Interviewer: The target is a bacterial thioredoxin-dependent peroxiredoxin, an enzyme that reduces peroxides. Its sequence is: MPSNIPSSKKKKAESDTSKIAAKTKAPAKKTTVAKKLAPSVVKKNAPTSPKKKDAVVIGGLKVGSRAPAFSLPNEKGEIVKLSELKGKKIVLFFYPKDDTSGCTKEACSFRDGLQAIRKKGAVVLGVSADSVASHQKFSQKYDFNFPLLSDESKAMIQAYGVWKEKSMYGRHYMGIERTTLLIAKDGTIGQVFSKVKVDGHYEEVLAALG

The starting design is a minibinder of 71 residues: QEEEELEELEEELLKEDETDFEDFFVSVSMEEVREFYKDIMSMNFSKELKEKVRKYYLPYLEFRIKELLEQ

In silico complex, binder last:
């Protein structure tokens, strides 16, 4: 197979964006090259994944909105429900995949700083689509001191609006956008950190807790 | 035309950081990641971009190998 930009050979003439104008917008739809890198299998159900109605509700997670309910097993298989955490602030962070370098760094920073977060009246919950068994291994490997919730169906991930279409190299795919929410004691969302960069994140969360 | 297309793609890719690449790698199939790597290395991209992609691809391979061996 041609490892050069083979997709550009198919439709290169039309996806051309001016070099001068490309600074801000050109590569997004120049997917002819990226189409060869993203077989249709990845996009086979793209029209049906994030339904337009379900994707509409980013506004429903603004500061002051009720946090969507959840009831999910932690790494020990024990069910954790939002309703059982009323009266506590919650640092709720979503991450893509157990035991990857970015996710590990993020979770370890919350582990190391958990006592300071608790002094501000908050608990920490991590969420990904990994299984309970994966979370158990991840938690035991790094001695995490807060729950990891398993959302294999992605129902919570979708309800919180963090299951998003992303792109890399013009290739579109679905994934979890790193997001942290601060949920107030009454169950309302107090703050949202979207597109989280792991470096410095613990510090910004601690500061936001007051 | 192809040069302009590659320059635009390179600019986009050079903006991506380690977590961006890692999140992409774990979100698509291993075959897709492998094809992405081969395409980057075979195209006329800068040495800087190729070194960057290689830097993040190798740990991803190690991660996947460990995952498969633990099955």

How does it sit?

Designer: Its second helix supplies much of the interface. There, Glu22 hydrogen-bonds to the target's Ser101 and Gly102, Asp20 and Asp23 form salt bridges with the target's Lys197 and Arg178, and Phe24 lies against the target's Met168, Arg171 and Tyr173. Greasy side chains from the first and third helices gather around the target's Tyr169, while the fourth helix meets the target's Lys97 through Phe63 and Glu67. All these structures are predictions, and every change in binding is a computer model's assessment of them, with nothing measured.

Interviewer: What happens with Asp39 to Glu, Met43 to Glu and Leu61 to Met?

Designer: That candidate scores level with the starting design, which remains the running best. In the third helix, Asp39 only grazes the target's Tyr169, whereas the longer glutamate hydrogen-bonds to it and pairs with the target's Arg171. Loop position 43 loses its faint contacts, and 61 has no stable partner either way. The new bonds bring no net gain in this combination.

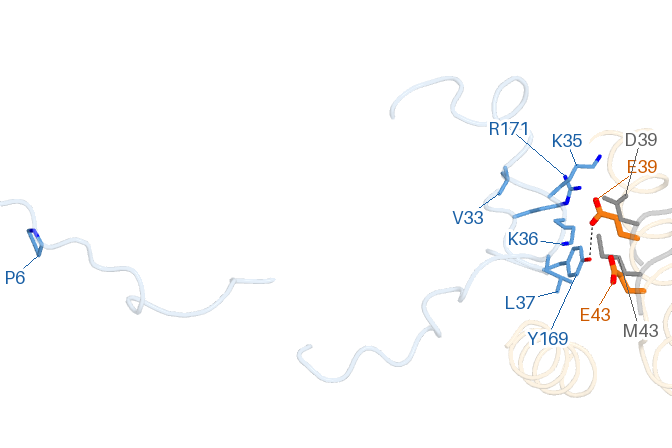
Asp39 to Glu and Met43 to Glu near the target's Tyr169 and Arg171, with old side chains gray, new ones orange and target residues blue. Here and below, any dashes link polar atoms that lie close in one sampled model; the text goes by what most predictions agree on, which may be fewer bonds.

Interviewer: And Leu9 to Val with Phe36 to Trp?

Designer: The result is about even, so neither is kept. Valine in the first helix still touches the target's Tyr169. Tryptophan in the third trades that tyrosine for the target's Met168 and Arg171, adding a hydrogen bond to the Met168 backbone. This region seems to accommodate different hydrophobic shapes.

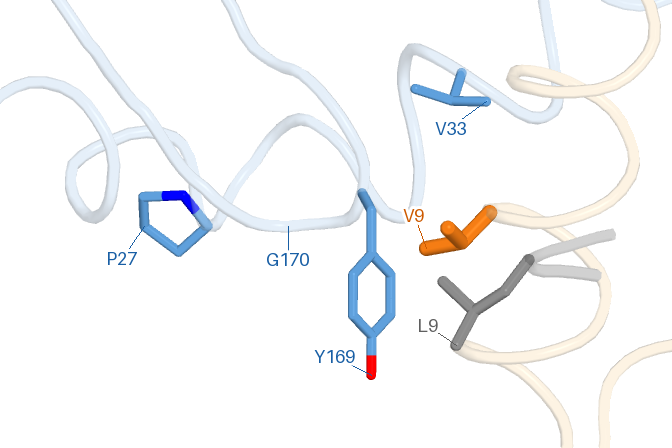
Leu9 to Val beside the target's Tyr169 and Gly170.

Interviewer: How about Glu12 to Val, Asp20 to Gln and Asp23 to Tyr?

Designer: It scores far below the running best, and no reliable placement emerges. Glu12 has no lasting contact to lose, but the aspartates pair with the target's Lys197 and Arg178. Removing both negative charges is a plausible cause, though the three replacements cannot be separated.

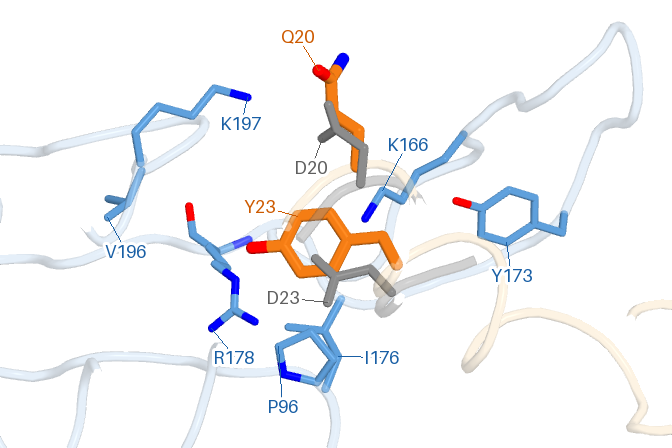
Asp23 to Tyr and Asp20 to Gln, overlaid on the earlier pose near the target's Arg178 and Lys197.

Interviewer: What about Phe21 to Lys, Asp23 to Gly and Phe24 to Asn?

Designer: This also falls far below, with its docking uncertain. It removes rings that cover the target's Met168 and, for Phe24, Arg171 and Tyr173, along with the bridge to Arg178. Glycine also tends to loosen a helix, so the second helix may suffer in both grip and shape.

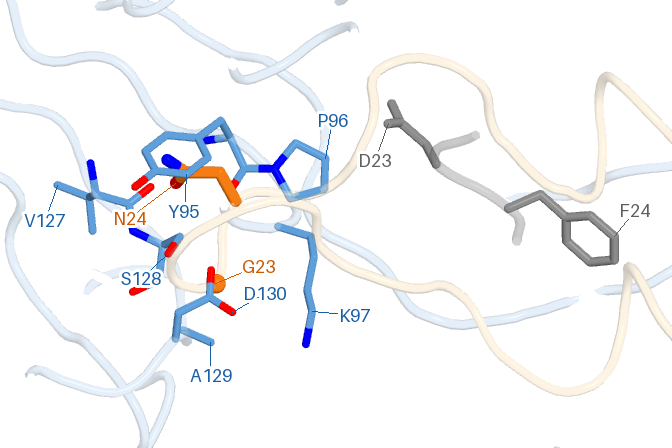
Phe24 to Asn and Asp23 to Gly, superimposed on the earlier pose with the target's Pro96 and Lys97.

Interviewer: Take Glu8 to Asp, Leu13 to Ile and Glu32 to Leu.

Designer: That candidate lands far below the running best, without a trustworthy complex. Glu8 has no regular partner, Leu13 rests on the target's Tyr169, and Glu32 pairs with the target's Arg171. Leucine cannot keep that pairing, and aspartate and isoleucine suit helices less well than the residues they replace. Any of these could contribute.

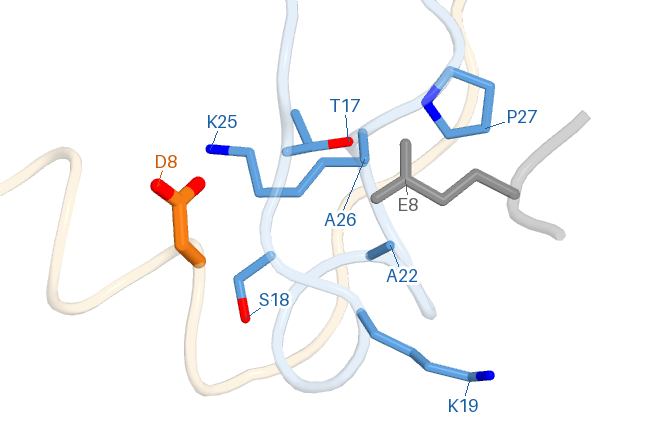
Glu8 to Asp, placed on the earlier pose near the target's Lys19, Ala22 and Lys25.

Interviewer: What does Val26 to Pro do alone?

Designer: It scores far below. Valine lies against the target's Lys97, which proline only brushes. The binder shifts, and its Phe63 and Glu67 lose Lys97 too, although Glu35 gains a bridge to the target's Arg171. Proline lacks the backbone hydrogen a helix needs, so it probably distorts the second helix and unsettles neighboring contacts.

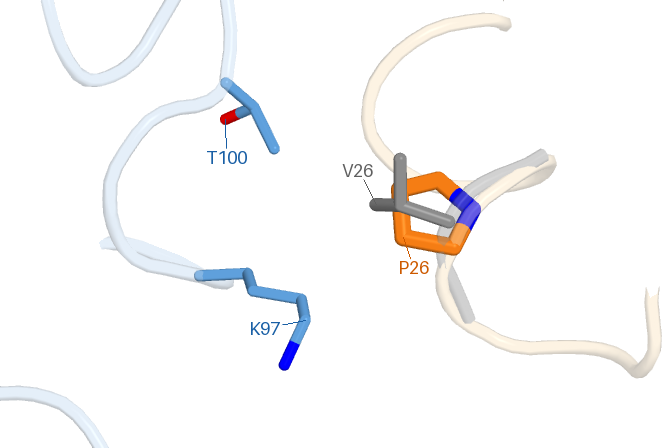
Val26 to Pro by the target's Lys97 and Thr100, with the old binder overlaid on the new pose.

Interviewer: And next door, Ser27 to Phe?

Designer: This scores above the starting design and becomes the running best. Serine touches only the target's Tyr173, while phenylalanine also reaches Pro96, Trp163, Gly175 and Ile176. A large nonpolar ring apparently fills a hydrophobic patch that serine leaves mostly uncovered. As the binder adjusts, its Glu35 pairs with the target's Arg171, Asp17 loses the target's Lys197, and Arg64 moves away from the like charge of the target's Lys97.

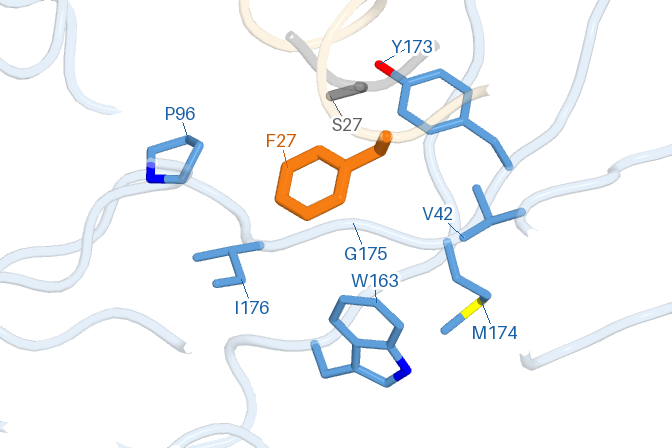
Ser27 to Phe among the target's Pro96, Trp163, Tyr173, Gly175 and Ile176.

Interviewer: With Phe27 in place, how do Thr19 to Tyr and Ser46 to Asn fare?

Designer: They score below the running best. Thr19 skims the target, whereas tyrosine presses against its Ser101, Gly102, Lys105 and Val198. Position 46 stays out of contact. Meanwhile, the binder's Glu18 loses its hydrogen bond to Ser101, and Glu22 no longer nestles against Thr100 and Ser101. The ring may gain its contacts at its neighbors' expense.

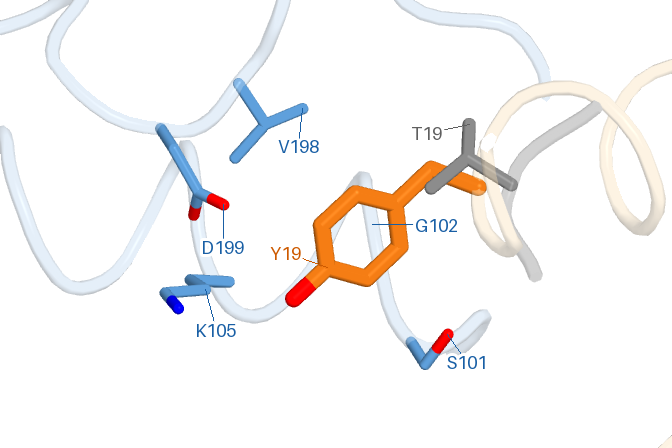
Thr19 to Tyr near the target's Ser101, Gly102, Lys105 and Val198, with the old binder fitted to the new pose.

Interviewer: Suppose it is Thr19 to Ile, with Glu7 to Arg.

Designer: Then the candidate drops far below. The binder docks differently, with position 19 losing its light touch on the target and position 7 making no stable contact before or after. These contacts do not explain the move.

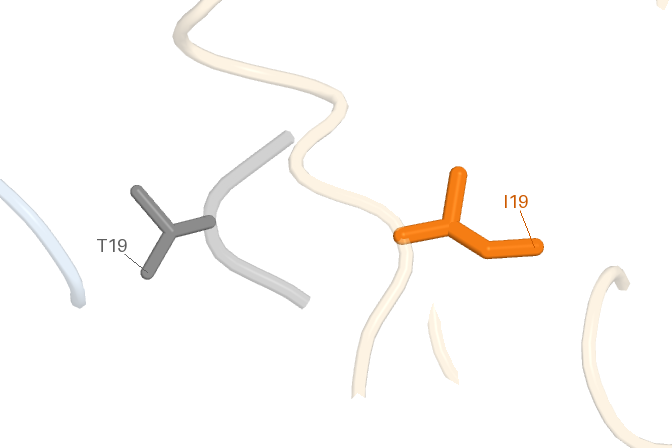
Thr19 to Ile, with the old binder overlaid on the new pose and no target residue near enough to draw.

Interviewer: What comes of Glu11 to Lys, Asp20 to Glu and Pro59 to Ala?

Designer: Together they score above the running best, and all are carried forward. Glu20 keeps the salt bridge to the target's Lys197, while 11 and 59 remain off the interface. The binder's Glu70 gains a backbone hydrogen bond to the target's Lys137, and Glu18 loses its bond to the target's Ser101. Alanine may steady the fourth helix, and lysine may ease repulsion in the acidic first helix, but no single replacement can take the credit.

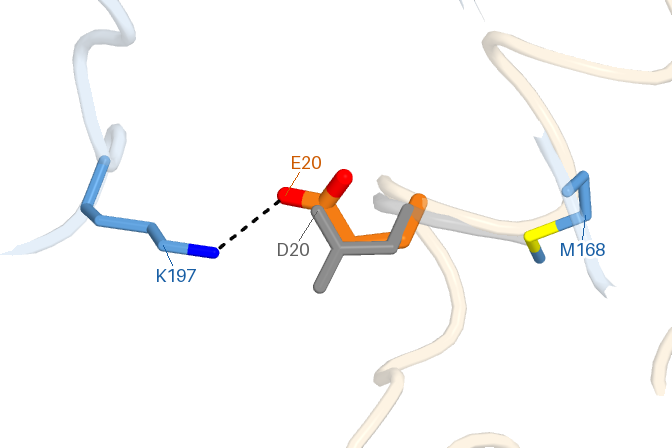
Asp20 to Glu beside the target's Met168 and Lys197.

Interviewer: How do Glu22 to Pro and Asp39 to His compare?

Designer: They come in far below. Glu22's hydrogen bonds to the target's Ser101 and Gly102 vanish, and proline merely grazes the target's Tyr169. His39 gives up the aspartate's bridges to the target's Lys36 and Arg171. The binder's Phe21 and Asp23 also lose their holds on Met168 and Arg178. Proline may again be disrupting the second helix, though the lost charges could matter too.

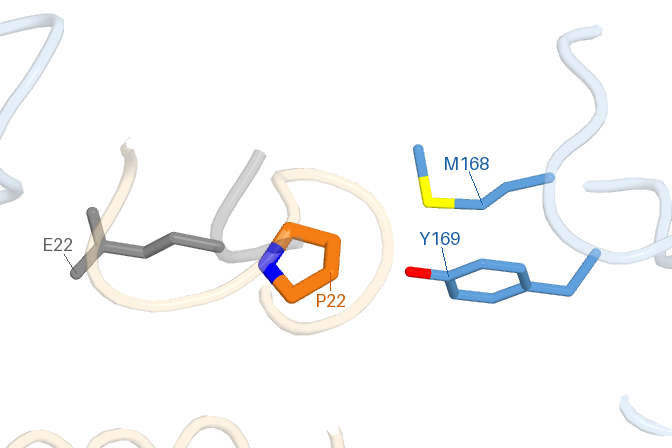
Glu22 to Pro near the target's Met168 and Tyr169, with the old binder superimposed on the new pose.

Interviewer: What about Leu6 to Asn and Phe27 to Ala?

Designer: That pair scores below the running best. Position 6 has no persistent contact in either form. Alanine at 27 retains only the target's Tyr173, abandoning the rest of the patch, although the binder's Phe24 picks up the target's Arg171. Despite the accompanying replacement, this agrees with the serine comparison: small side chains seem to underfill this site.

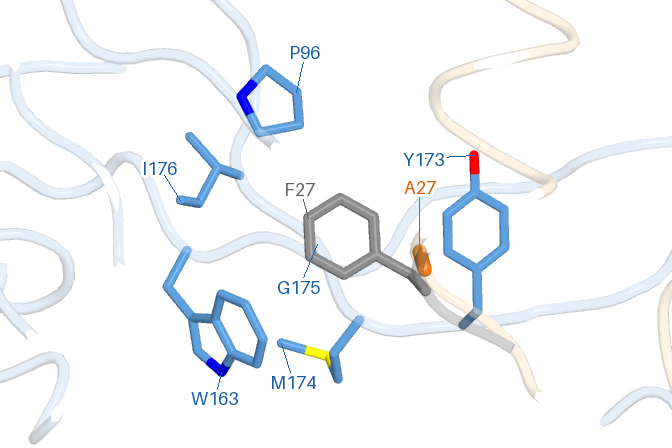
Phe27 to Ala facing the target's Pro96, Trp163, Tyr173 and Ile176.

Interviewer: And Asp17 to Ser with Phe45 to His?

Designer: This candidate scores above the running best and takes its place. Both are loop positions without a stable target partner beforehand. Ser17 still has none, but His45 lies against the target's Tyr169 and hydrogen-bonds to it, which phenylalanine's ring cannot do. The binder's Leu13 and Phe36 take over the target's Met168 from Phe21, and Glu16 pairs with the target's Lys197. Histidine is an appealing explanation, but serine may share in the rearrangement.

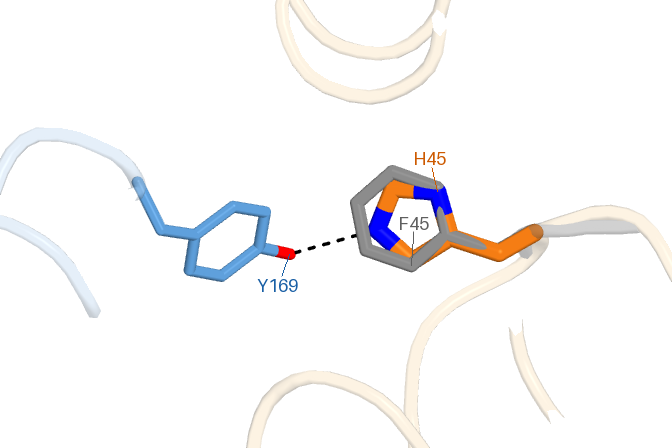
Phe45 to His beside the target's Tyr169, with the old binder overlaid on the new pose.

Interviewer: What does Leu9 to Arg do?

Designer: It scores about the same and is not kept. Arginine still rests on the target's Tyr169, probably through its long carbon stem. Like the earlier valine, it suggests that this contact tolerates variety.

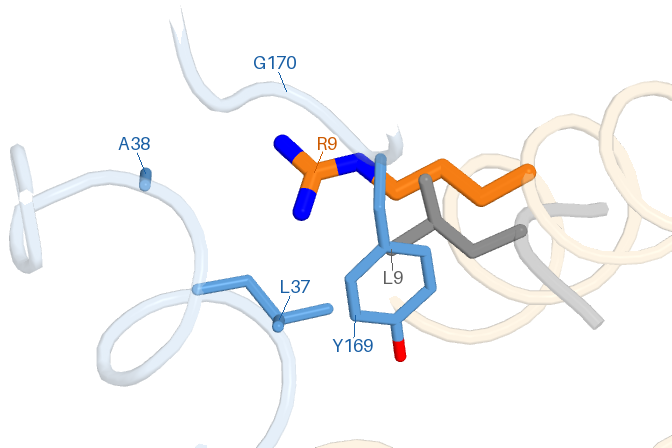
Leu9 to Arg near the target's Leu37, Tyr169 and Gly170.

Interviewer: And Leu61 to His?

Designer: That scores far below the running best, leaving no dependable binding arrangement. Leu61 only brushes the target's Lys11, so its contacts hardly explain the drop. Since methionine is tolerated there in an earlier combination, the fourth helix may need a greasy residue at 61 to support the binder's own fold.

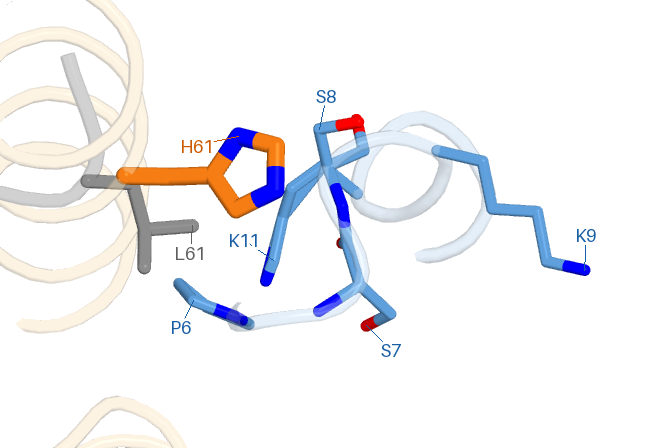
Leu61 to His, set on the earlier pose near the target's Pro6, Lys9 and Lys11.

Interviewer: How about Glu18 to Ala and Val28 to Ile?

Designer: They tie, roughly, with the running best, which stays. Alanine loses a faint contact with the target's Ser101, and isoleucine sits on the target's Tyr173 as valine does. The binder's Glu16 and Phe21 gain the target's Met168, while Phe36 leaves it and Glu16 releases the target's Lys197. It looks like an even exchange.

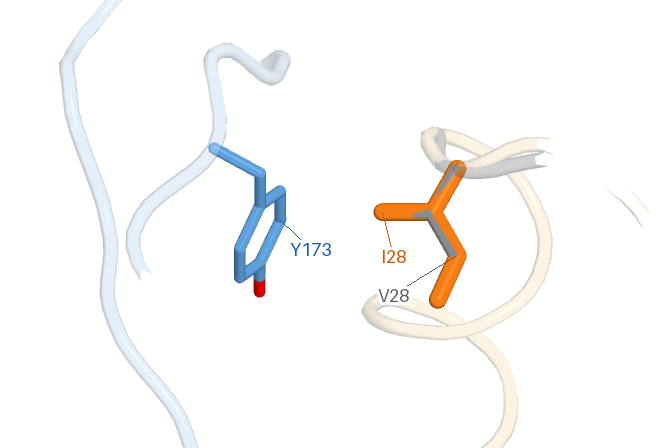
Val28 to Ile against the target's Tyr173.

Interviewer: What about Lys15 to Ser?

Designer: It scores level, and is not adopted. Neither side chain at this first-helix position keeps contact with the target, so little difference is expected.

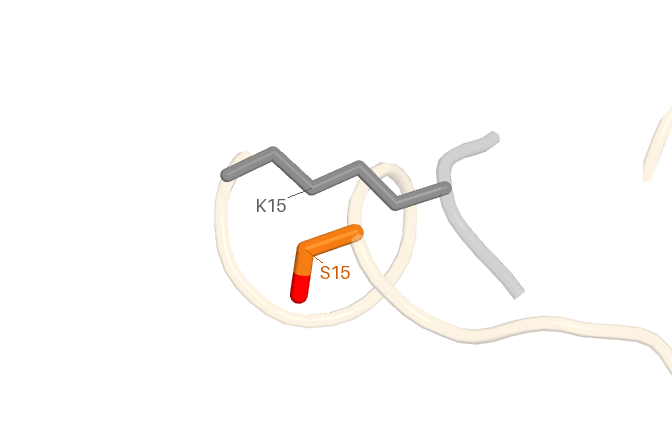
Lys15 to Ser, with no target residue within drawing range.

Interviewer: Which design is best overall?

Designer: The one combining Ser27 to Phe, Glu11 to Lys, Asp20 to Glu, Pro59 to Ala, Asp17 to Ser and Phe45 to His. It scores far above the start, and its interface is predicted with confidence. Its sequence is: QEEEELEELEKELLKESETEFEDFFVFVSMEEVREFYKDIMSMNHSKELKEKVRKYYLAYLEFRIKELLEQ

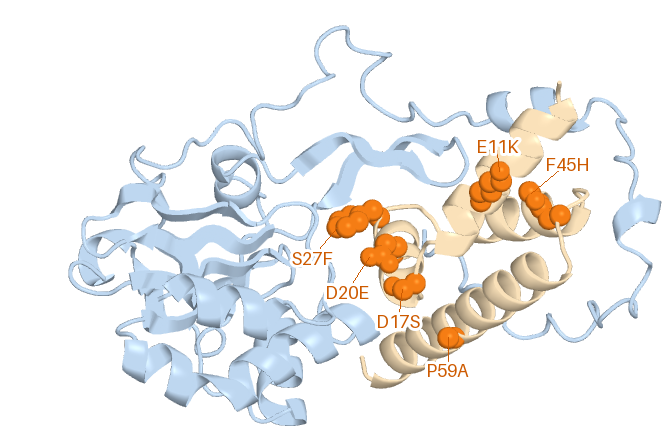
The whole final complex, with the target pale blue, the binder pale orange and side chains that differ from the start as orange spheres.

Interviewer: So what does this target want from a binder?

Designer: The predictions favor an intact second helix carrying both rings and acids. The clearest preference is for a large hydrophobic side chain, here phenylalanine, at binder position 27, covering the target's Pro96, Trp163, Tyr173 and Ile176. Acids at 20 and 23 meet the target's Lys197 and Arg178, and Glu22 bonds to its Ser101 and Gly102, though the evidence for these comes from combined replacements.

Around the target's Met168, Tyr169 and Tyr173, the favored design places nonpolar side chains at 13, 24, 28, 36 and 40, with a hydrogen-bonding ring at 45 and some freedom at 9. Val26, Phe63 and Glu67 hold the target's Lys97. The predictions argue against proline in the second helix, stripping its acids or rings, shrinking 27 and putting histidine at 61, and they suggest caution with bulk at 19, where extra contact comes with losses nearby.